# Exploring an antibody interface with a Rhizobium DUF6894 protein

The target is a DUF6894 domain-containing protein from Rhizobium: MPRFYFNVVSDTGTVVDPDGSELATIEDARREAVQDARALMSQAILSGKDISARKIYICDEQGSLLLIVPFADTIRSAD

The starting antibody Fv, numbered sequentially along each chain, is: VH: EVQLVQSGAEVKKPGDSLKISCKGSGYTFTSHWIGWVRQKPGKGLEWMGIIYPKDSDTRYSPSSLGQVSISVDKSISTAYLQWSSLKASDTAMYYCARLPKRPFLRHGFWYFEYWGQGTLVTVSS VL: QSVLTQPPSVSAAPGQKVTISCSGSNSNIDQGAVSWYQQLPETAPKLLIYENDFRASGIPDRFSGSKSGTSATLGITGLQTGDEADYYCGTYDVNSKTYVFGTGTKVTVL

Predicted complex (target, then binder):
Amino acid sequence: MPRFYFNVVSDTGTVVDPDGSELATIEDARREAVQDARALMSQAILSGKDISARKIYICDEQGSLLLIVPFADTIRSAD
Amino acid sequence: EVQLVQSGAEVKKPGDSLKISCKGSGYTFTSHWIGWVRQKPGKGLEWMGIIYPKDSDTRYSPSSLGQVSISVDKSISTAYLQWSSLKASDTAMYYCARLPKRPFLRHGFWYFEYWGQGTLVTVSS
Amino acid sequence: QSVLTQPPSVSAAPGQKVTISCSGSNSNIDQGAVSWYQQLPETAPKLLIYENDFRASGIPDRFSGSKSGTSATLGITGLQTGDEADYYCGTYDVNSKTYVFGTGTKVTVL
Repeated sequence: MPRFYFNVVSDTGTVVDPDGSELATIEDARREAVQDARALMSQAILSGKDISARKIYICDEQGSLLLIVPFADTIRSAD
Repeated sequence: EVQLVQSGAEVKKPGDSLKISCKGSGYTFTSHWIGWVRQKPGKGLEWMGIIYPKDSDTRYSPSSLGQVSISVDKSISTAYLQWSSLKASDTAMYYCARLPKRPFLRHGFWYFEYWGQGTLVTVSS
Repeated sequence: QSVLTQPPSVSAAPGQKVTISCSGSNSNIDQGAVSWYQQLPETAPKLLIYENDFRASGIPDRFSGSKSGTSATLGITGLQTGDEADYYCGTYDVNSKTYVFGTGTKVTVL
């Protein structure tokens, strides 16, 4: 199975996924990134912090960028 | 309130076995990583390893691999650090600490949020 | 083996500011999230700063963190006698796959 790396990119730098995850497809990796972004934002909101400007860069084992998942794109306004 | 309560101080001899404990309360024990950190007399902090209680995913520092065993009993919300044969160089203060949930560590967000009070282990002839 | 280097000690009078440097490398500080810990005498460490500059719950805003490249800094303003402690930075090193604490800095209030 392919291995995907989920790096978090912000204005102040990148925090690198040290291990990666084996997932069958890039669409599986996208779904994981969406769930992770929501989890990270949920805790930040409870601490009074807005981190929605962050992005997850999904990379392969060679470091090639496959997909960008902006945190802000994982949520929608309810009204 | 999140609390990590550790077992009491230990005085041992080289070659003895030992298992020390860390009981978590005030949160869902299976939702966060638990780690062990040692501090030798007069020295700084040294990470030993982490375990995820839900599935026992365990990771060791290079110096701890093959030297100690980290385990959990999730039915009593307790993590363990265990030696089969202590050495004098194992004399240290041992802390357990709670790390964040799994998504945080996946992305490289490692930090020790809450700490136990420590267990002093003294190993001498 | 990865090392996060800190000055052994810093000191200042009450009310003044101290800064503590943490010097690392491309495989740790530059690619990771930096945390800071306070260890008061005879006590367990306590989290001060996580994710480079976020204060932990209950930590006053006179404690601040920052990071640039392979270095991080803890700032303490309005120094109080209760701030006498050992301070450690920490981050994950992606090459050694090891969480690394800094060498530690003793803060003395004159």

Every structure and effect described here comes from a computational prediction, and none has been measured.

## The VL loops and CDR-H3

VL F54, in CDR-L2, rests against target K49 and I51. Does VL F54G favour binding or disfavour it? The prediction is that it disfavours it, so the starting design remains the current lead. Glycine makes no lasting contact, and losing the ring's nonpolar surface probably costs more than a new contact between VH A39-facing P103 and the target returns.

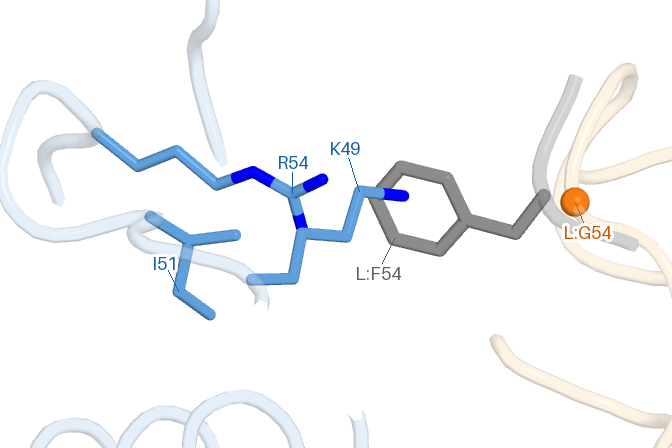
VL F54G beside target K49, I51 and R54, with the old side chain in gray, the new in orange and target residues in blue. Only one of the repeated predictions is pictured each time, with dashes for its possible hydrogen bonds; only those that persist from model to model count as bonds in the text.

In CDR-H3, VH R106 forms salt bridges with target E32 and D36 and a hydrogen bond with S21, while VH G108 grazes target V15, V16 and P18. Does the VH R106T + VH G108A mutant bind better or worse? Far worse; predicted binding drops sharply. Threonine hydrogen-bonds to target D36, but both salt bridges disappear and VH H107 loses some packing. Removing the charge beside two acidic residues is a likely cause, though the alanine may contribute.

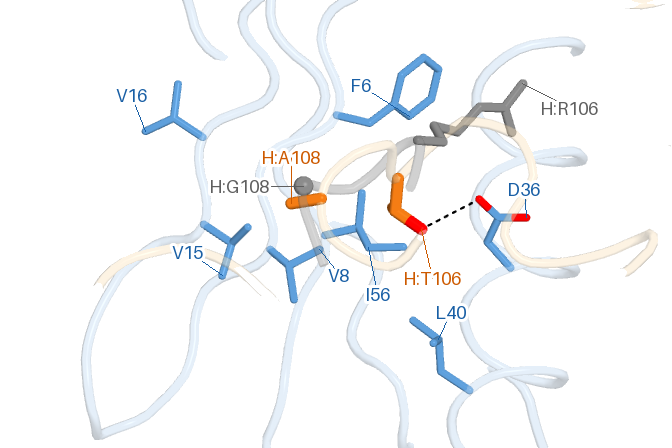
VH R106T + VH G108A with target F6, V8, V15, V16, D36, L40 and I56.

VL Y92, in CDR-L3, lies against target P18. Does VL Y92R make a better or a worse binder? A better one, by prediction, and it becomes the current lead. The arginine forms a salt bridge with target D19, while VL K97 gives up its own bridge there and settles against target P18. Arginine's long reach and broad charged tip may make it a better partner for this aspartate.

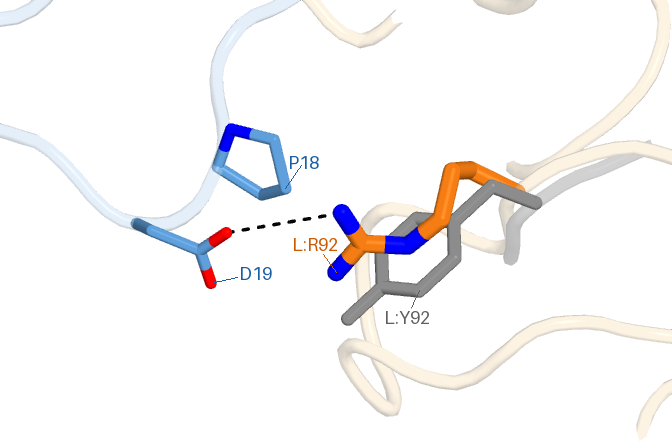
VL Y92R with target P18 and D19.

## Around target V16 and the L40 helix

VL Q31, in CDR-L1, touches target V16 and shares a backbone-to-backbone hydrogen bond with it. Does VL Q31L favour binding or disfavour it? Neither, the prediction suggests, and the current lead stays. Leucine keeps both interactions, presumably because the hydrogen bond needs only the main chain and either side chain can lean on a valine.

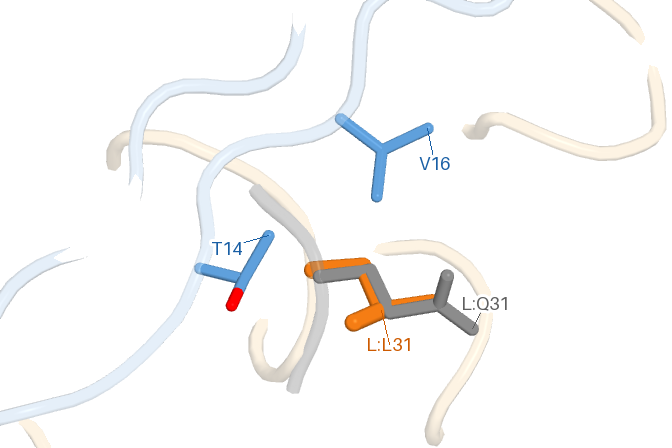
VL Q31L with target T14 and V16.

VH F104, in CDR-H3, sits against L40 and Q43 on a target helix. Would VH F104T bind better or worse than the current lead? Predicted binding is about the same, so the replacement is not kept. Threonine still meets target L40 and adds a hydrogen bond to Q43, which may compensate for its smaller surface.

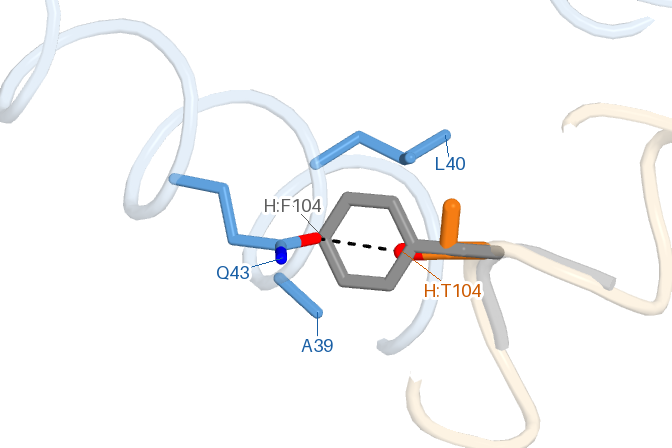
VH F104T with target A39, L40 and Q43.

Back in CDR-L1, VL Q31 contacts target V16 and VL A33 contacts target V15. Does VL Q31T + VL A33M make a better or a worse binder? A worse one, as modelled. Both new residues keep those partners, but CDR-H3 contacts shift: among other changes, VH H107 loses its hydrogen bond to the target F6 backbone and VH F109 leaves target V8. The bulkier methionine may nudge the interface, although this pair cannot isolate its effect.

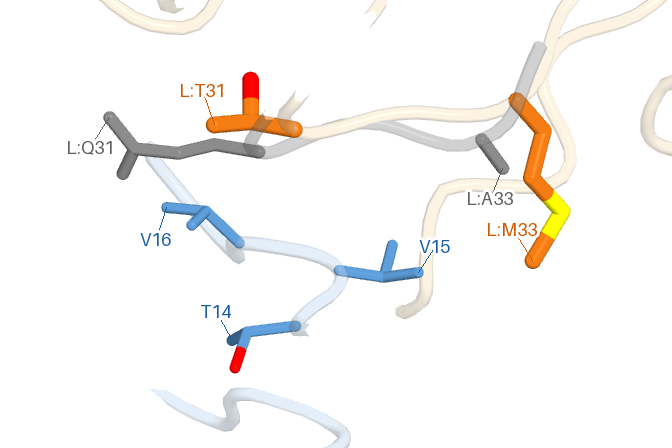
VL Q31T + VL A33M with target T14, V15 and V16.

Between those positions, VL G32 only brushes target T14 and V15. Is VL G32Q favourable or unfavourable for binding? It is predicted to be unfavourable. Glutamine gains a hydrogen bond to the target V16 backbone, but VL A33, V94 and K97 lose their respective contacts with target V15, V16 and P18. Glycine's small size probably lets the surrounding residues sit close.

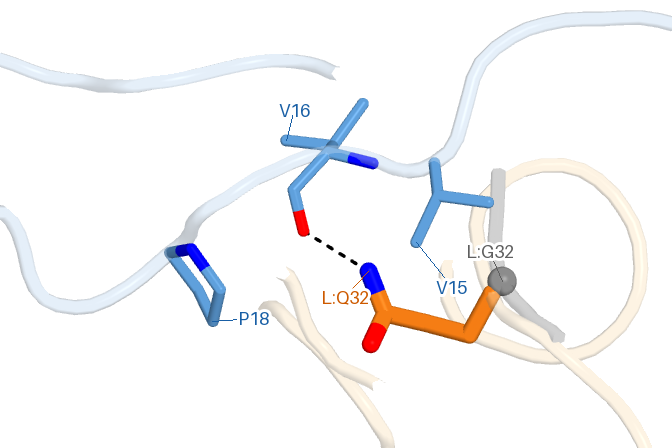
VL G32Q with target V15, V16 and P18.

## The target helix and the acidic residues

VH F104 covers target L40 and Q43, and VL R92 pairs with target D19. Does the VH F104G + VL R92K mutant bind better or worse? Worse; computed binding falls. Glycine hardly reaches target L40, and lysine lies against target P18 without bridging to D19. Either loss could matter, and positive charge alone seems insufficient to reproduce the arginine's contact.

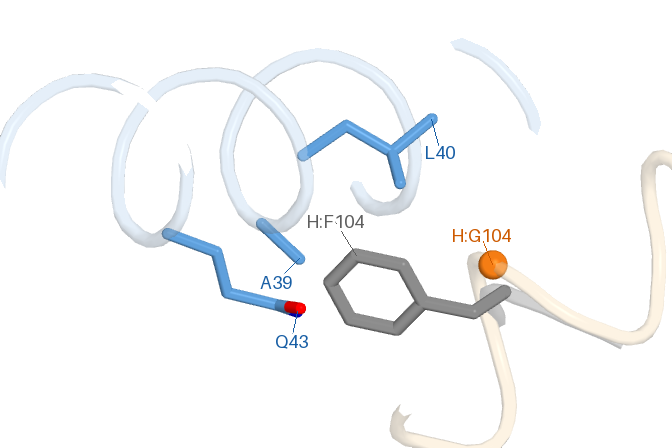
VH F104G with target A39, L40 and Q43.

VH R59, in CDR-H2, makes the other salt bridge to target D19. Does VH R59K give a better or a worse binder? Neither; it stays comparable in the prediction and is not adopted. Lysine makes only glancing contact with target D19. The bridge may be dispensable because VL R92 already engages that aspartate.

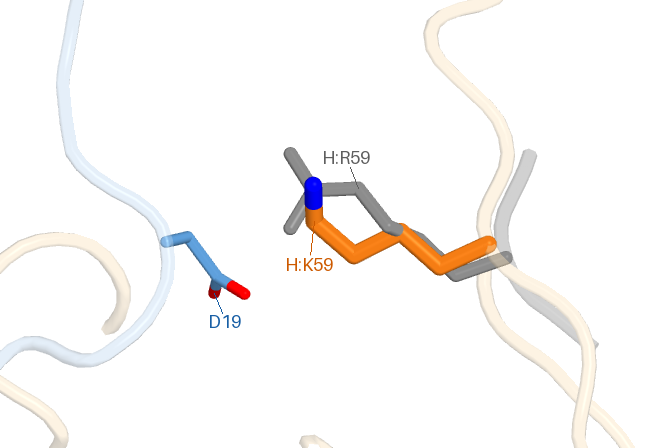
VH R59K with target D19.

VH F104 lies on target L40 and Q43, while VL K97, in CDR-L3, touches target P18. Does VH F104R + VL K97L favour binding or disfavour it? It disfavours it, according to the model. Leucine preserves the proline contact, but arginine finds no stable partner. VH R102 gains a salt bridge to target D36 and VL Y50 meets target Q43, yet these apparently fail to compensate. Lost packing on the helix is a plausible cause, as is the removal of a positive charge near target D19.

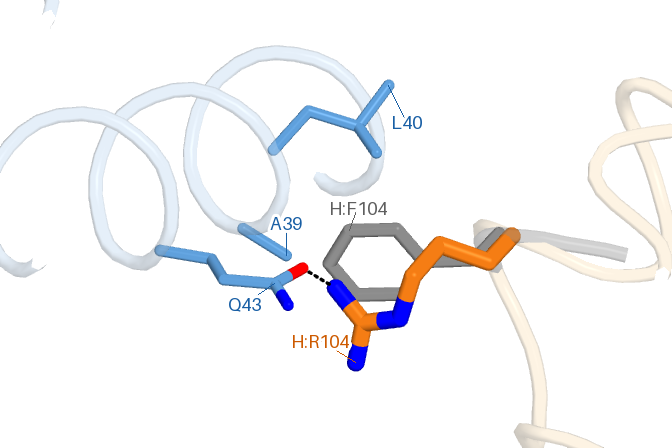
VH F104R with target A39, L40 and Q43.

In the current lead, VH R106 bridges to target E32 and D36, hydrogen-bonds to S21 and touches F6, while VL F54 rests on target K49. Would VH R106K + VL F54I bind better or worse? Worse; binding is expected to drop. Lysine retains both salt bridges and the packing but loses the bond to target S21, and isoleucine only skims target K49 and R54. Arginine's extra hydrogen-bonding capacity may matter, though this mutant alone cannot separate the two replacements.

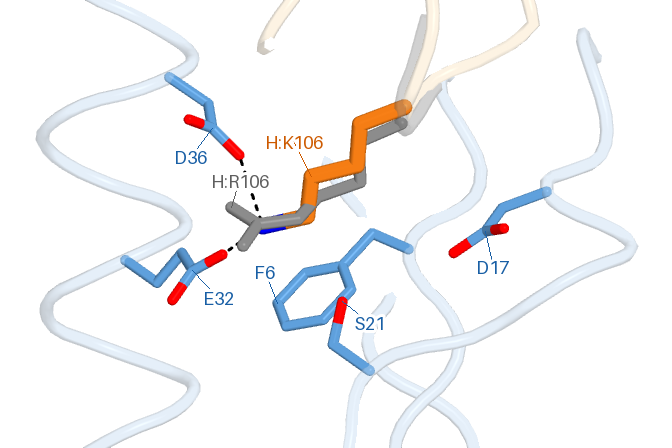
VH R106K with target F6, D17, S21, E32 and D36.

## The nonpolar surfaces and their edges

VL Q31 leans on target V16, and VL V94, in CDR-L3, touches both target V16 and P18. Does VL Q31G + VL V94D make a better or a worse binder? A much worse one, the model predicts. Glycine keeps the backbone hydrogen bond but loses its packing, and aspartate contacts only target V16. The pair probably strips cover from a nonpolar patch while placing a negative charge near target D17 and D19.

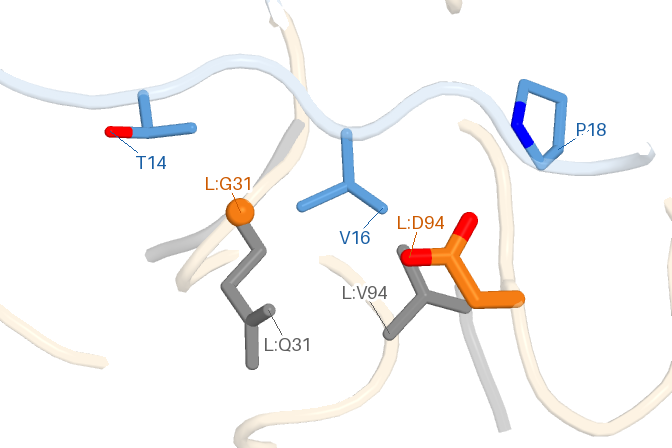
VL Q31G + VL V94D with target T14, V16 and P18.

VH H107 nestles among target F6, V8, D36 and I56, hydrogen-bonding to D36 and the F6 backbone, while VL V94 covers target V16 and P18. Does VH H107Y + VL V94Y help binding or hinder it? It strongly hinders predicted binding. Both tyrosines keep the old packing partners, but the bond to the target F6 backbone goes, as does VH R106's packing against target E32. These modest changes do not readily explain so large a drop, though crowding by either larger side chain is possible.

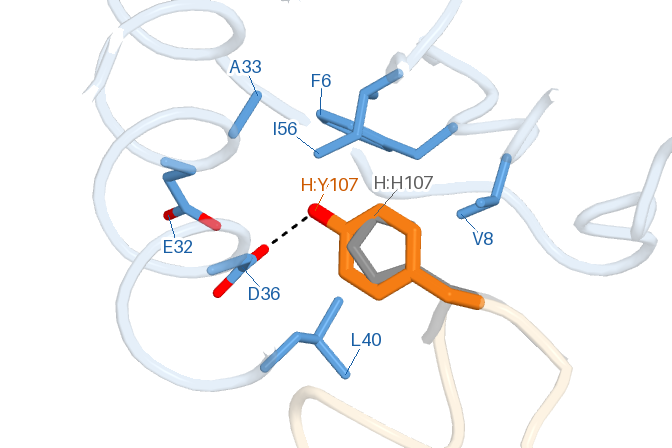
VH H107Y with target F6, V8, E32, A33, D36, L40 and I56.

VL F54 contacts target K49. Does VL F54I on its own bind better or worse than the current lead? Neither; modelled binding is about the same, and phenylalanine stays. Isoleucine holds the contact here, suggesting that nonpolar bulk is enough where glycine is not. This also points to VH R106K, alone or in combination, as the likelier problem in the earlier pair.

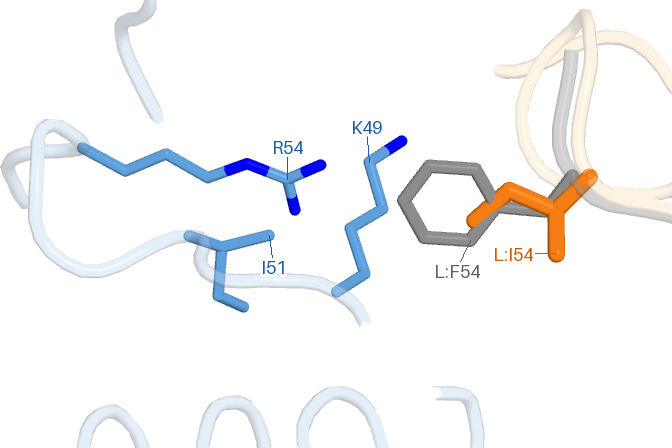
VL F54I with target K49, I51 and R54.

In CDR-H3, VH P103 lightly touches target D36 and A39, while VH F109 presses against target V8, V15 and L40. Does VH P103G + VH F109G produce a better or a worse binder? A far worse one, by prediction. VH G103 just grazes target D36, and VH G109 has no persistent contact. Removing the ring probably leaves a hydrophobic gap, and two extra glycines may also loosen the loop.

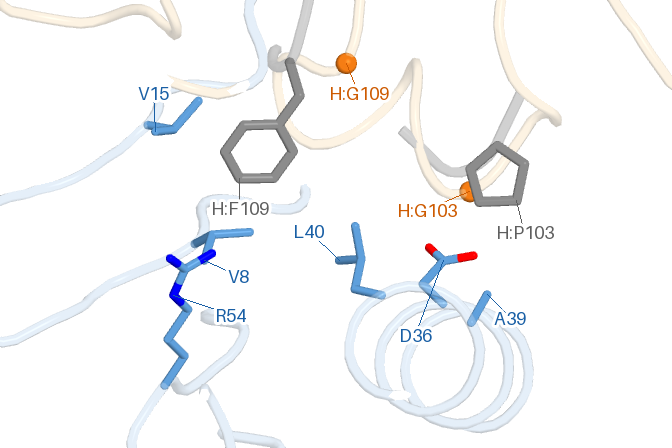
VH P103G + VH F109G with target V8, V15, D36, A39, L40 and R54.

VL D30, in CDR-L1, scarcely reaches target T14. Does VL D30G favour binding or disfavour it? Neither, it seems from the prediction, so the current lead is unchanged. Glycine's contact is just as marginal, which fits a peripheral position whose side chain contributes little.

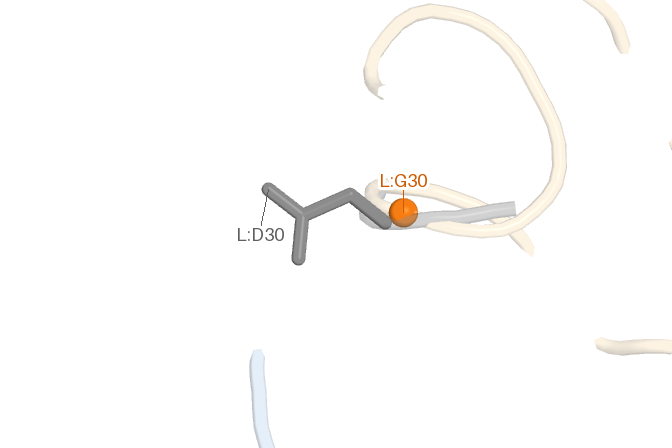
VL D30G, with no target residue close enough to be drawn.

## Where CDR-H3 meets VL

VH P103 sits at the edge of target D36 and A39, and VH F109 covers target V8, V15 and L40. Does the VH P103A + VH F109W mutant bind better or worse? Better; predicted binding improves, and both replacements enter the current lead. Alanine only brushes target D36, whereas tryptophan lies across target L40, Q43 and I51. VL Y50 gains a hydrogen bond to target Q43, and VH H107 reaches target L40, although it loses its bond to the F6 backbone. The larger ring plausibly fits the space beside the helix, but replacing proline may also help the loop adjust.

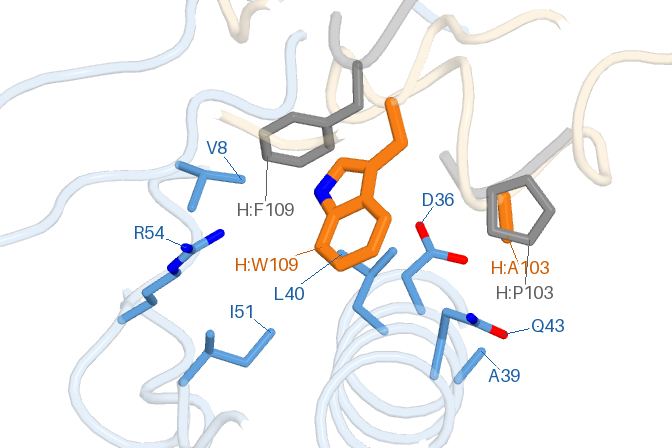
VH P103A + VH F109W with target V8, D36, A39, L40, Q43, I51 and R54.

VL F54 now touches target A44, S47 and K49, and VL R92 still bridges to target D19. Does VL F54Y + VL R92Q make a better or a worse binder? A much worse one, as computed, so neither replacement is kept. Tyrosine retains all three partners, but glutamine loses the salt bridge and merely skims target V15, V16 and P18. VL E51 also loses its salt bridge to target R54, and VH W109 leaves target I51. Losing the arginine's charge is a likely contributor, though the added hydroxyl could also disturb its neighbours.

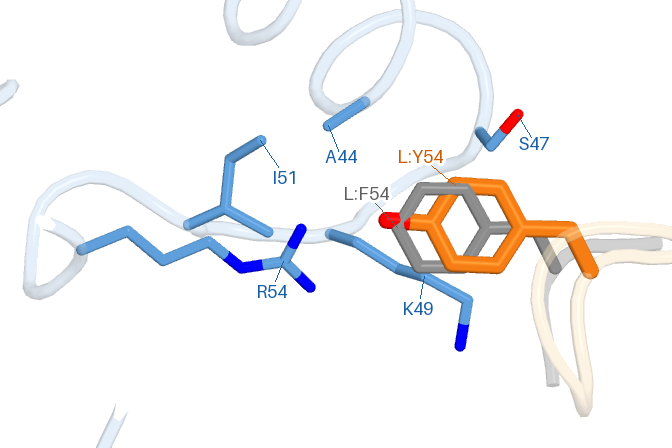
VL F54Y with target A44, S47, K49, I51 and R54.

## The whole interface

The best design carries VH P103A + VH F109W + VL Y92R. It is predicted to bind far better than the starting antibody, and its interface is modelled with confidence.

Its sequence is: VH: EVQLVQSGAEVKKPGDSLKISCKGSGYTFTSHWIGWVRQKPGKGLEWMGIIYPKDSDTRYSPSSLGQVSISVDKSISTAYLQWSSLKASDTAMYYCARLPKRAFLRHGWWYFEYWGQGTLVTVSS VL: QSVLTQPPSVSAAPGQKVTISCSGSNSNIDQGAVSWYQQLPETAPKLLIYENDFRASGIPDRFSGSKSGTSATLGITGLQTGDEADYYCGTRDVNSKTYVFGTGTKVTVL

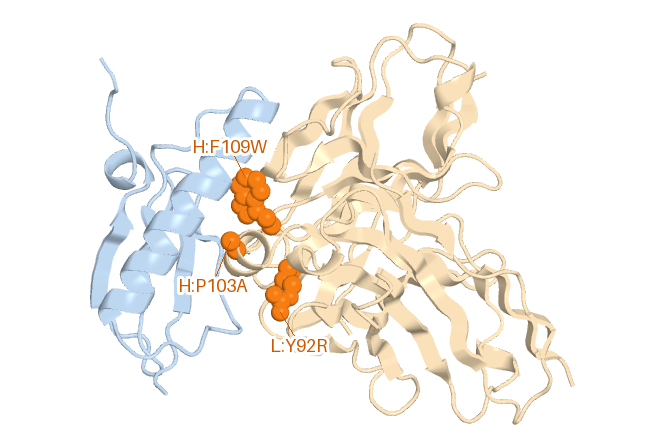
The final complex, with the target in pale blue, the binder in pale orange and side chains that differ from the start as orange spheres.

The predictions favour a CDR-H3 that combines charge with close packing. That means arginine at VH 106 for target E32, D36 and S21, histidine at VH 107 among target F6, V8, D36 and I56, and a large aromatic residue at VH 109. The best combination tried puts tryptophan there, with alanine at VH 103.

In VL, they favour arginine at 92 facing target D19, glycine at 32, and nonpolar bulk at 54 against target K49. VL Q31 and V94 cover the target's V16 to P18 stretch, while VL E51 and D53 pair with target R54 and K49. There appears to be room for leucine at VL 31, glycine at VL 30, lysine at VH 59 and threonine at VH 104.

The predictions argue against glycine at VL 54 and glutamine at VL 32. With less certainty, because the evidence comes from paired replacements, they also discourage replacing VH R106 or VL R92, stripping the side chain from VH 104 or VH 109, enlarging VH H107, and putting an acidic or bulky residue at VL 94.